Client: The target is a MarR family winged helix-turn-helix transcriptional regulator from Acetobacteraceae: MEPAPTVSRPALMPDGTDAAFRAMVHDTLAFAARIEEVRRLFGELIDLSASSYTLLITVRHLQKQDGVSVSEAATHLHLSGSAVTIEANRLSKLGLVTRHPDPQDRRRVLLRVTPLAEARLRQLAPVQAQANDALFACLDAEGFRRFAGTMRGLVGCAEDALGILEHATRRKAG

The starting minibinder is: DDRERRRRNDRLAAAIEFLIDLADKARRRKRRGGDSDRSRRLKKVLRKLARLFARRARESGGERVRRQFRKLRKLAAQL

Predicted complex (target, then binder):
Amino acid sequence: MEPAPTVSRPALMPDGTDAAFRAMVHDTLAFAARIEEVRRLFGELIDLSASSYTLLITVRHLQKQDGVSVSEAATHLHLSGSAVTIEANRLSKLGLVTRHPDPQDRRRVLLRVTPLAEARLRQLAPVQAQANDALFACLDAEGFRRFAGTMRGLVGCAEDALGILEHATRRKAG
Amino acid sequence: DDRERRRRNDRLAAAIEFLIDLADKARRRKRRGGDSDRSRRLKKVLRKLARLFARRARESGGERVRRQFRKLRKLAAQL
């Protein structure tokens, strides 16, 4: 008795089974775990927890000219505003992030990385490059473009799918 | 191309030098009775990164990079 396939689209069953699909899911989870492990290593190198490190790089990425609000960072990280506030306070005490009133709405607080944080990240950058180059060593330029595009699409699909599942579980609970 | 190879070697040398500095600072802290948990965590991180860099250090072919890599391994072992 053969187990039922875990996917039905023929495009995801190249040999008529779900074996390649299941292998792909396994590899995705394994790779994601290695990315997370590497991020924890980067945090350790600059004496930050994984959560503090993650917020620091997010602020640097999103701050643009004026900074990034706690709510914007929280949305990007899929965290609560209070969780982001805790890590932002920690980073502020370490001199790595500043908080400024938004000139356009003084009730909002904007986060920016400090020159000390920039210096720390600049020192880390050569190690980041070596580790990331190794992590993605199997990709050439075209492979990278295809991979990056596919992953962007999959993140979108995953958000849609989780919305559907979240709705279904609420109906059952209700 | 020789330019791209030199840039790769310079980047690798910079990465190893940063790790050497961290290892040396941690070793000095340990000798002064500093935070042993932090030194233990850094030792683990340096071991993982040394394994990652070992192949690249050999393939780089640069004598500078190989000397730096040997120094890093010695300092990490002392943690």
């Amino acid at each position: 008795m053969e187990p039922a396939p875990t996917v039905s689209r023929p495009a995801l069953m190249p040999d008529g089974t779900d074996a390649a699909f299941r292998a792909m899911v396994h590899d995705t989870l394994a790779f994601a775990a290695r990315i997370e492990e590497v991020r924890r290593l980067f945090g350790e190198l600059i004496d930050l927890s994984a959560s503090s490190y993650t917020l620091l790089i997010t602020v640097r990425h999103l701050q643009k000219q004026d900074g990034v609000s706690v709510s914007e960072a929280a949305t990007h990280l899929h965290l609560s505003g209070s969780a982001v506030t805790i890590e932002a306070n920690r980073l502020s005490k370490l001199g790595l992030v500043t908080r400024h009133p938004d000139p356009q709405d003084r009730r909002r607080v904007l986060l920016r990385v400090t020159p000390l944080a920039e210096a720390r990240l600049r020192q880390l950058a050569p190690v980041q490059a070596q580790a990331n180059d190794a992590l993605f060593a199997c990709l050439d330029a075209e492979g990278f473009r295809r991979f990056a595009g596919t992953m962007r699409g999959l993140v979108g699909c995953a958000e849609d799918a989780l919305g559907i599942l979240e709705h279904a579980t609420r109906r059952k609970a209700g | 191309d020789d330019r791209e190879r030199r840039r790769r070697n310079d980047r690798l040398a910079a990465a190893i030098e940063f790790l050497i500095d961290l290892a040396d600072k941690a070793r000095r802290r340990k000798r002064r009775g500093g935070d042993s948990d932090r030194s233990r965590r850094l030792k683990k991180v340096l071991r993982k990164l040394a394994r990652l860099f070992a192949r690249r250090a050999r393939e780089s072919g640069g004598e500078r990079v190989r000397r730096q890599f040997r120094k890093l391994r010695k300092l990490a072992a002392q943690l």

Consultant: All structures and outcomes here are computed predictions, not measurements.

Client: What do p.Arg11Met, p.Leu42Lys and p.Leu49Phe do to the binder?

Consultant: This candidate is predicted to bind better and becomes the parent sequence. On binder helix 2, Phe49 keeps leucine's contacts with target Leu45 and Val127 and adds Leu41 and Phe42. Lys42 replaces a marginal contact with hydrogen bonds to the target's Glu44 and Leu45 backbone and a salt bridge to Asp47. Met11, like the arginine, only grazes the target. Fuller packing and charge pairing may both contribute.

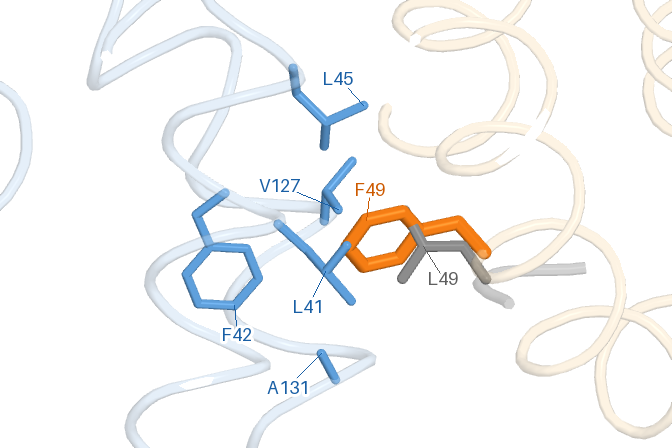
The p.Leu49Phe swap, old side chain gray and new orange, with target residues including Leu41, Phe42, Leu45 and Val127 in blue. Only one of the repeated predictions is pictured each time, with dashes for its possible hydrogen bonds; the description keeps to bonds found in a majority of the models.

Client: What about p.Phe53Trp with p.Arg56Gln?

Consultant: They are expected to hurt greatly. Trp53 lies against target Val127 and Gln130 as phenylalanine does, but the shorter Gln56 loses arginine's hydrogen bond to Gln130. That loss or the added bulk could be responsible.

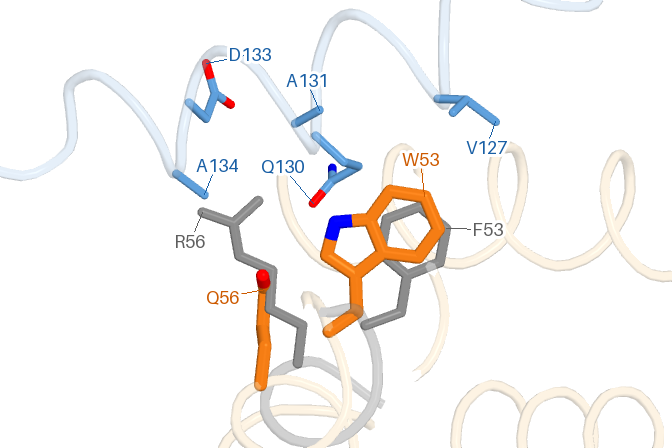
The p.Phe53Trp and p.Arg56Gln swaps beside target Val127 and Gln130.

Client: And p.Arg3Glu, p.Asp21Gln and p.Gly62Glu?

Consultant: These are predicted to be beneficial, and all join the parent sequence. On binder helix 1, Gln21 hydrogen-bonds to target Gln123, where aspartate has no lasting contact. Binder positions 3 and 62 stay off the interface, so contacts cannot explain any part they play.

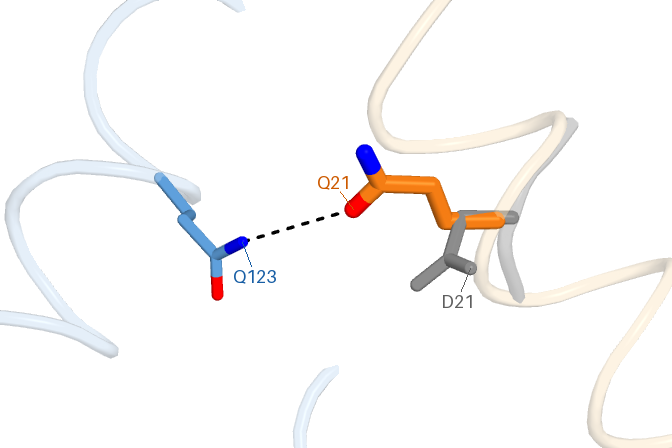
The p.Asp21Gln swap beside target Gln123.

Client: How do p.Leu12Asn, p.Ala15Phe and p.Val45Tyr fare?

Consultant: The candidate is predicted to bind far worse, with no reliable placement on the target. In the parent sequence, Leu12 meets target Gln130, Ala15 meets Pro126 and Val127, and Val45 meets Leu41, Glu44 and Leu45. Aromatic rings may not fit where alanine and valine sit.

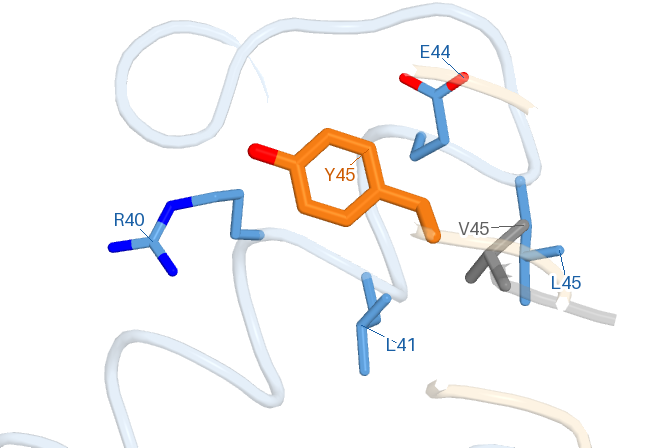
The p.Val45Tyr swap with target Leu41, Glu44 and Leu45.

Client: What of p.Arg8Tyr, p.Leu19Glu and p.Phe53His?

Consultant: They are predicted to be very harmful, leaving the binding geometry uncertain. The original Arg8 only skims target Gln130, but Leu19 covers target Leu45 and Val127, and Phe53 covers Val127 and Gln130. Burying a charged glutamate in that greasy patch is probably costly.

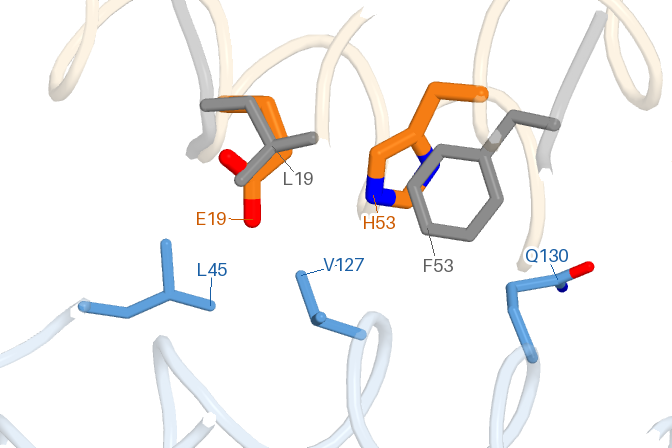
The p.Phe53His and p.Leu19Glu swaps laid onto the parent's pose, with target Leu45, Val127 and Gln130.

Client: And p.Phe18Met with p.Leu52Val?

Consultant: This pair is predicted to be strongly deleterious. Met18 keeps the ring's contacts with target Gln123 and Leu124 but trades Ile46 for Val127. Val52 no longer reaches target Ala131. Both remain hydrophobic, which suggests that shape and reach matter too.

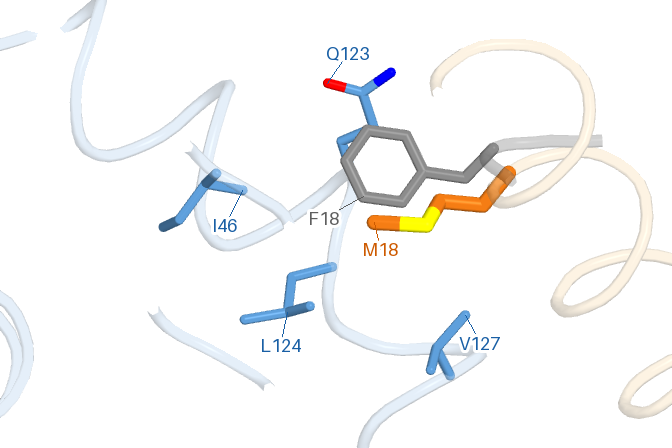
The p.Phe18Met swap among target Ile46, Gln123, Leu124 and Val127.

Client: What happens with p.Lys48Arg, p.Phe49Leu and p.Phe53Tyr?

Consultant: Predicted binding is much worse. Arg48 loses lysine's salt bridge to target Glu37 despite keeping the charge. Leu49 retains only target Leu45 from the ring's hydrophobic patch, and Tyr53 gains a hydrogen bond to target Gln130 but leaves Val127.

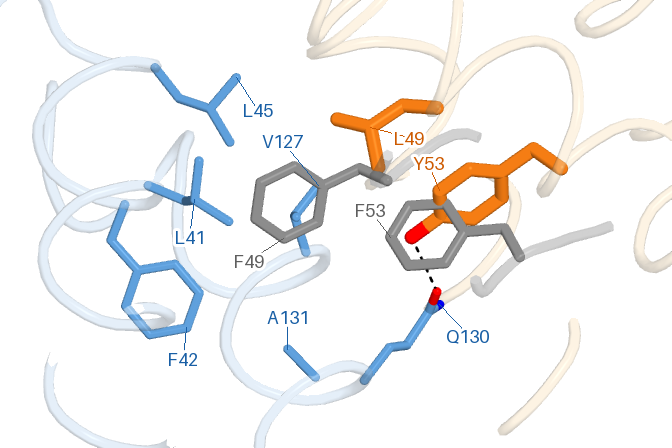
The p.Phe49Leu and p.Phe53Tyr swaps with target Leu41, Phe42, Leu45, Val127 and Gln130.

Client: How about p.Leu12Ile, p.Leu19Phe and p.Phe53Leu?

Consultant: They are predicted to be neutral, so the parent sequence stands. Phe19 preserves leucine's contacts with target Leu45 and Val127, while Ile12 loosens from target Gln130 and Leu53 disengages. Extra packing by binder Phe18 and a salt bridge from Arg41 to target Glu44 may compensate.

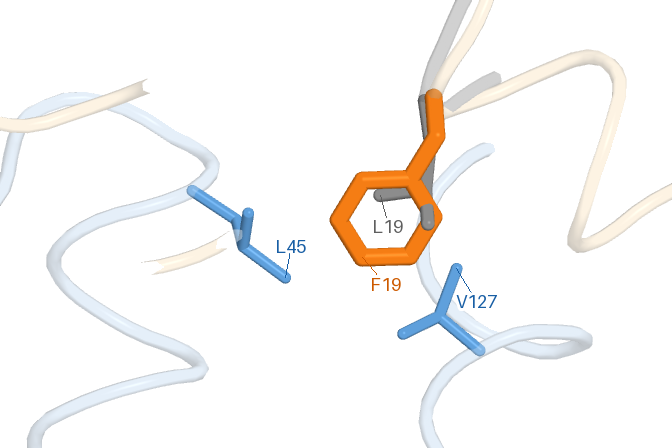
The p.Leu19Phe swap beside target Leu45 and Val127.

Client: And p.Leu22Met, p.Val45Ile and p.Phe49Met?

Consultant: These are expected to hurt badly. Ile45 keeps valine's partners, but Met22 eases away from target Leu45, and Met49 loses target Phe42 and Leu45. A flexible chain may fill that patch less well than a ring.

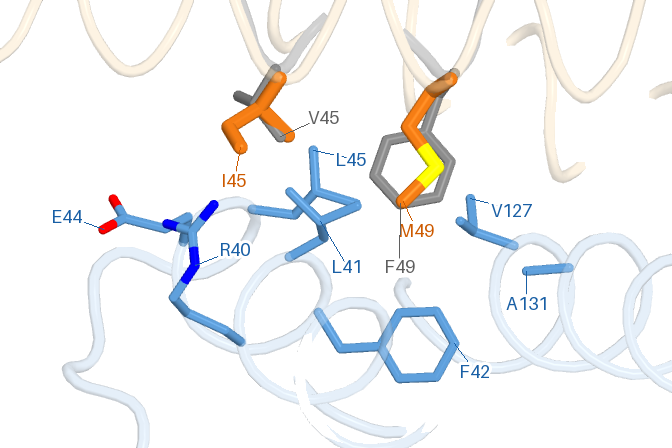
The p.Phe49Met and p.Val45Ile swaps with target Leu41, Phe42, Glu44 and Leu45.

Client: What about p.Leu22Val with p.Phe53Met?

Consultant: They are expected to help, and both enter the parent sequence. Met53 keeps phenylalanine's contacts with target Val127 and Gln130, while Val22 has less contact with target Leu45 than leucine does. Elsewhere, binder Lys25 gains a salt bridge to target Asp47 and binder Leu52 settles against Gln130, so the benefit may be indirect.

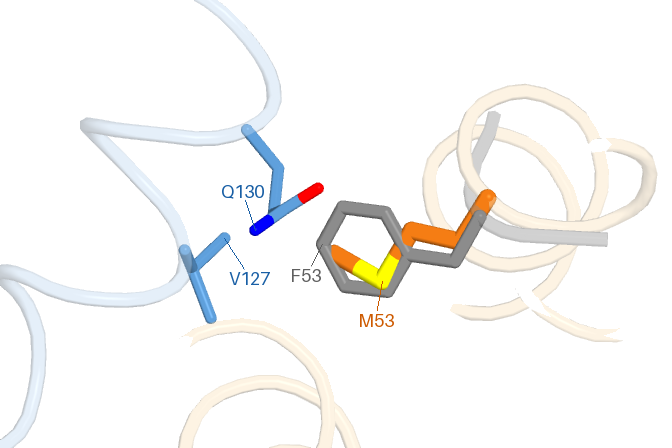
The p.Phe53Met swap beside target Val127 and Gln130.

Client: How do p.Arg41His, p.Leu46Met and p.Arg56Glu compare?

Consultant: This candidate is predicted to bind worse. His41 exchanges a salt bridge with target Glu44 for a hydrogen bond and packing, and Met46 stays peripheral. Glu56 loses arginine's hydrogen bonds to target Gln130, again suggesting that a long donor suits this position.

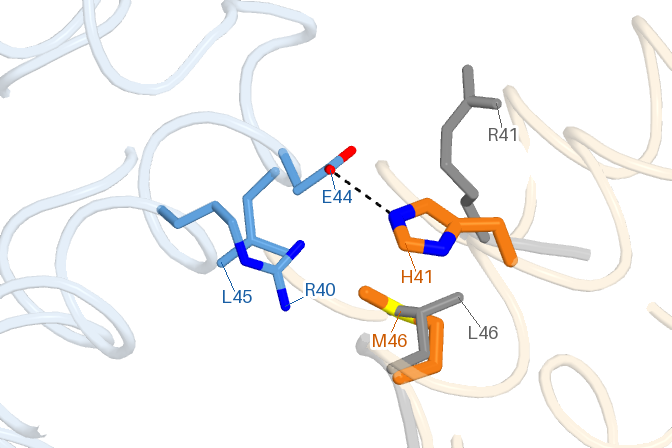
The p.Arg41His and p.Leu46Met swaps near target Arg40, Glu44 and Leu45.

Client: And p.Leu19Gln, p.Arg29Pro and p.Val45Phe?

Consultant: They are predicted to be highly deleterious, and no dependable complex emerges. Gln19 puts a polar group where leucine meets target Leu45 and Val127. Pro29 removes a salt-bridge partner of target Asp47 and may distort helix 1, while Phe45 may crowd target Leu41.

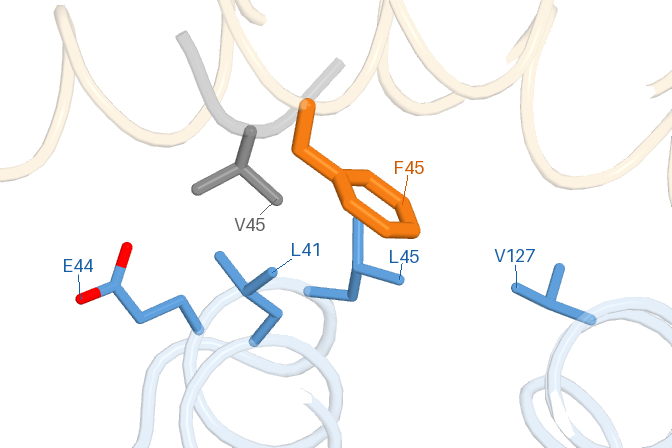
The p.Val45Phe swap with target Leu41, Glu44, Leu45 and Val127.

Client: What do p.Phe18Lys, p.Leu19His and p.Leu52Gln do?

Consultant: Binding is predicted to be far worse, with the binder's position unresolved. The original side chains cover target Ile46, Leu124, Leu45, Val127 and Ala131, a nonpolar surface that probably repays polar replacements poorly for shedding water.

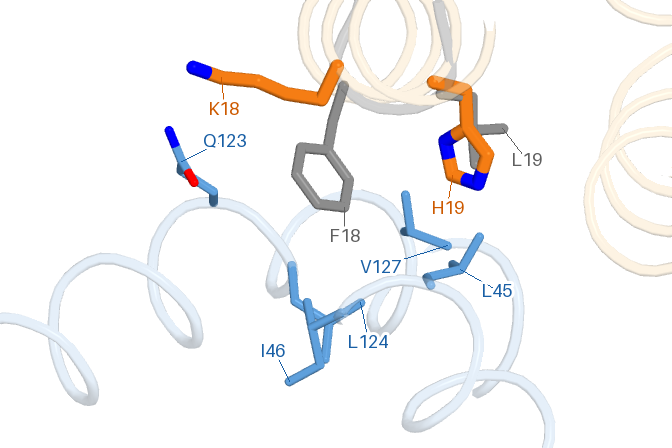
The p.Phe18Lys and p.Leu19His swaps laid onto the parent's pose, with target Leu45, Ile46, Leu124 and Val127.

Client: What of p.Ala15Gly, p.Leu19Thr and p.Leu46Met?

Consultant: These are predicted to be harmful. Gly15 lacks the methyl that rests on target Pro126 and Val127, and Thr19 loses target Leu45 and only brushes Val127. Met46 remains marginal. Thinner packing and a less stable helix are plausible causes.

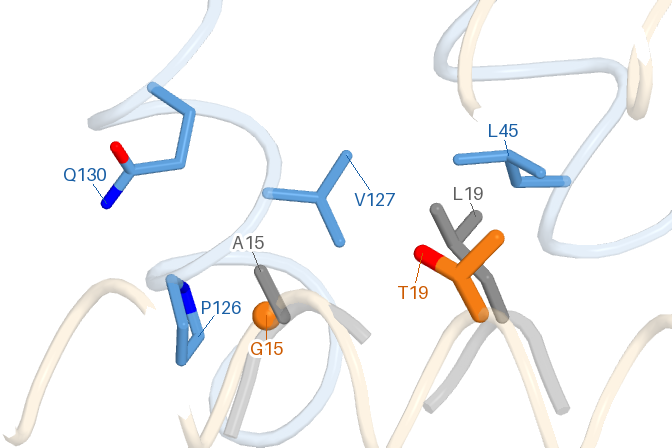
The p.Ala15Gly and p.Leu19Thr swaps beside target Leu45, Pro126 and Val127.

Client: And p.Ala15Tyr, p.Leu19Ala and p.Phe49Leu?

Consultant: They are expected to hurt severely, and the modelled arrangement is too uncertain to show new contacts. Tyr15 may be too big for alanine's place against target Pro126, while Ala19 and Leu49 offer less to cover target Leu45 and Val127.

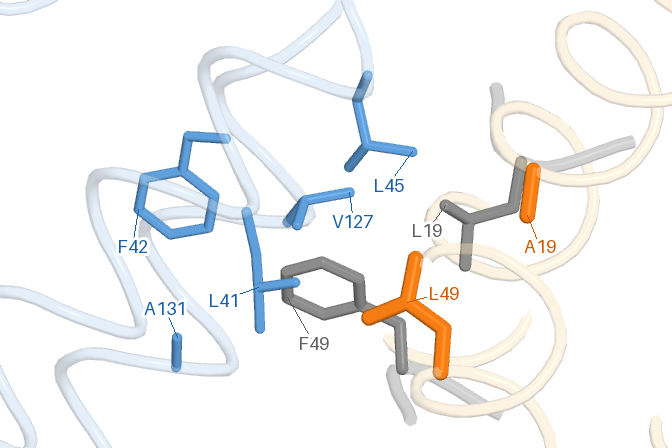
The p.Phe49Leu and p.Leu19Ala swaps with target Leu41, Phe42, Leu45 and Val127.

Client: How about p.Phe18Trp, p.Arg41Glu and p.Phe49Pro?

Consultant: This candidate is predicted to bind much worse. Trp18 adds target Leu45 and Val127 to phenylalanine's contacts, but Glu41 faces target Glu44 with a like charge instead of a salt bridge. Pro49 gives up nearly all the ring's packing and probably disrupts helix 2.

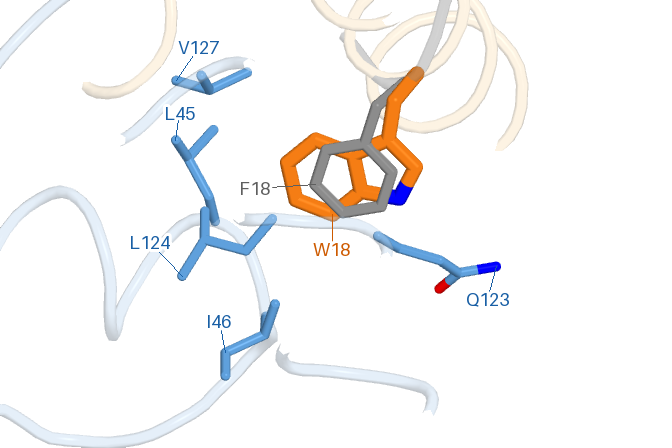
The p.Phe18Trp swap among target Leu45, Ile46, Gln123, Leu124 and Val127.

Client: Which sequence comes out best?

Consultant: The one carrying p.Arg3Glu, p.Arg11Met, p.Asp21Gln, p.Leu22Val, p.Leu42Lys, p.Leu49Phe, p.Phe53Met and p.Gly62Glu, which is predicted to bind far better than the start: DDEERRRRNDMLAAAIEFLIQVADKARRRKRRGGDSDRSRRKKKVLRKFARLMARRARESGEERVRRQFRKLRKLAAQL

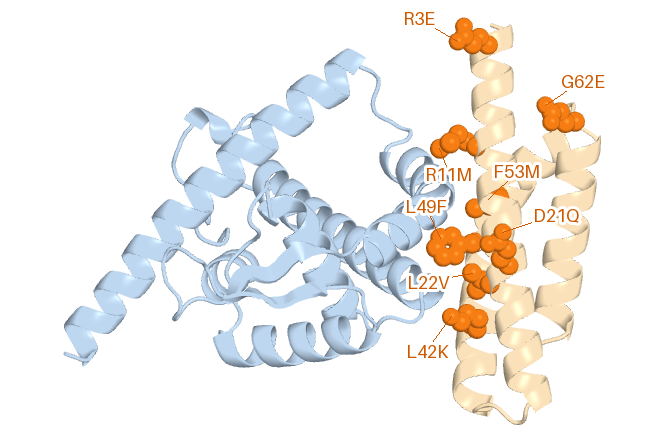
The final complex, target pale blue and binder pale orange, with side chains that differ from the start as orange spheres.

Client: So what does this target want from a binder?

Consultant: The swaps come in groups, so individual roles are inferred. The predictions favor a hydrophobic center: Phe49 against target Leu41, Phe42, Leu45 and Val127, Phe18 against target Ile46 and Leu124, and leucine or perhaps phenylalanine at binder position 19. Around these, they favor compact Ala15 and Val45 and longer nonpolar Leu52 and Met53 on the binder.

At the rim, they favor positive side chains: Lys48 for target Glu37, Arg41 for target Glu44, and Lys25, Arg29 and Lys42 for target Asp47, with Arg56 hydrogen-bonding to target Gln130. They disfavor polar residues in the center, aromatic rings at binder positions 15 and 45, smaller side chains at 49, acids at 41 and 56, and proline within either contacting helix.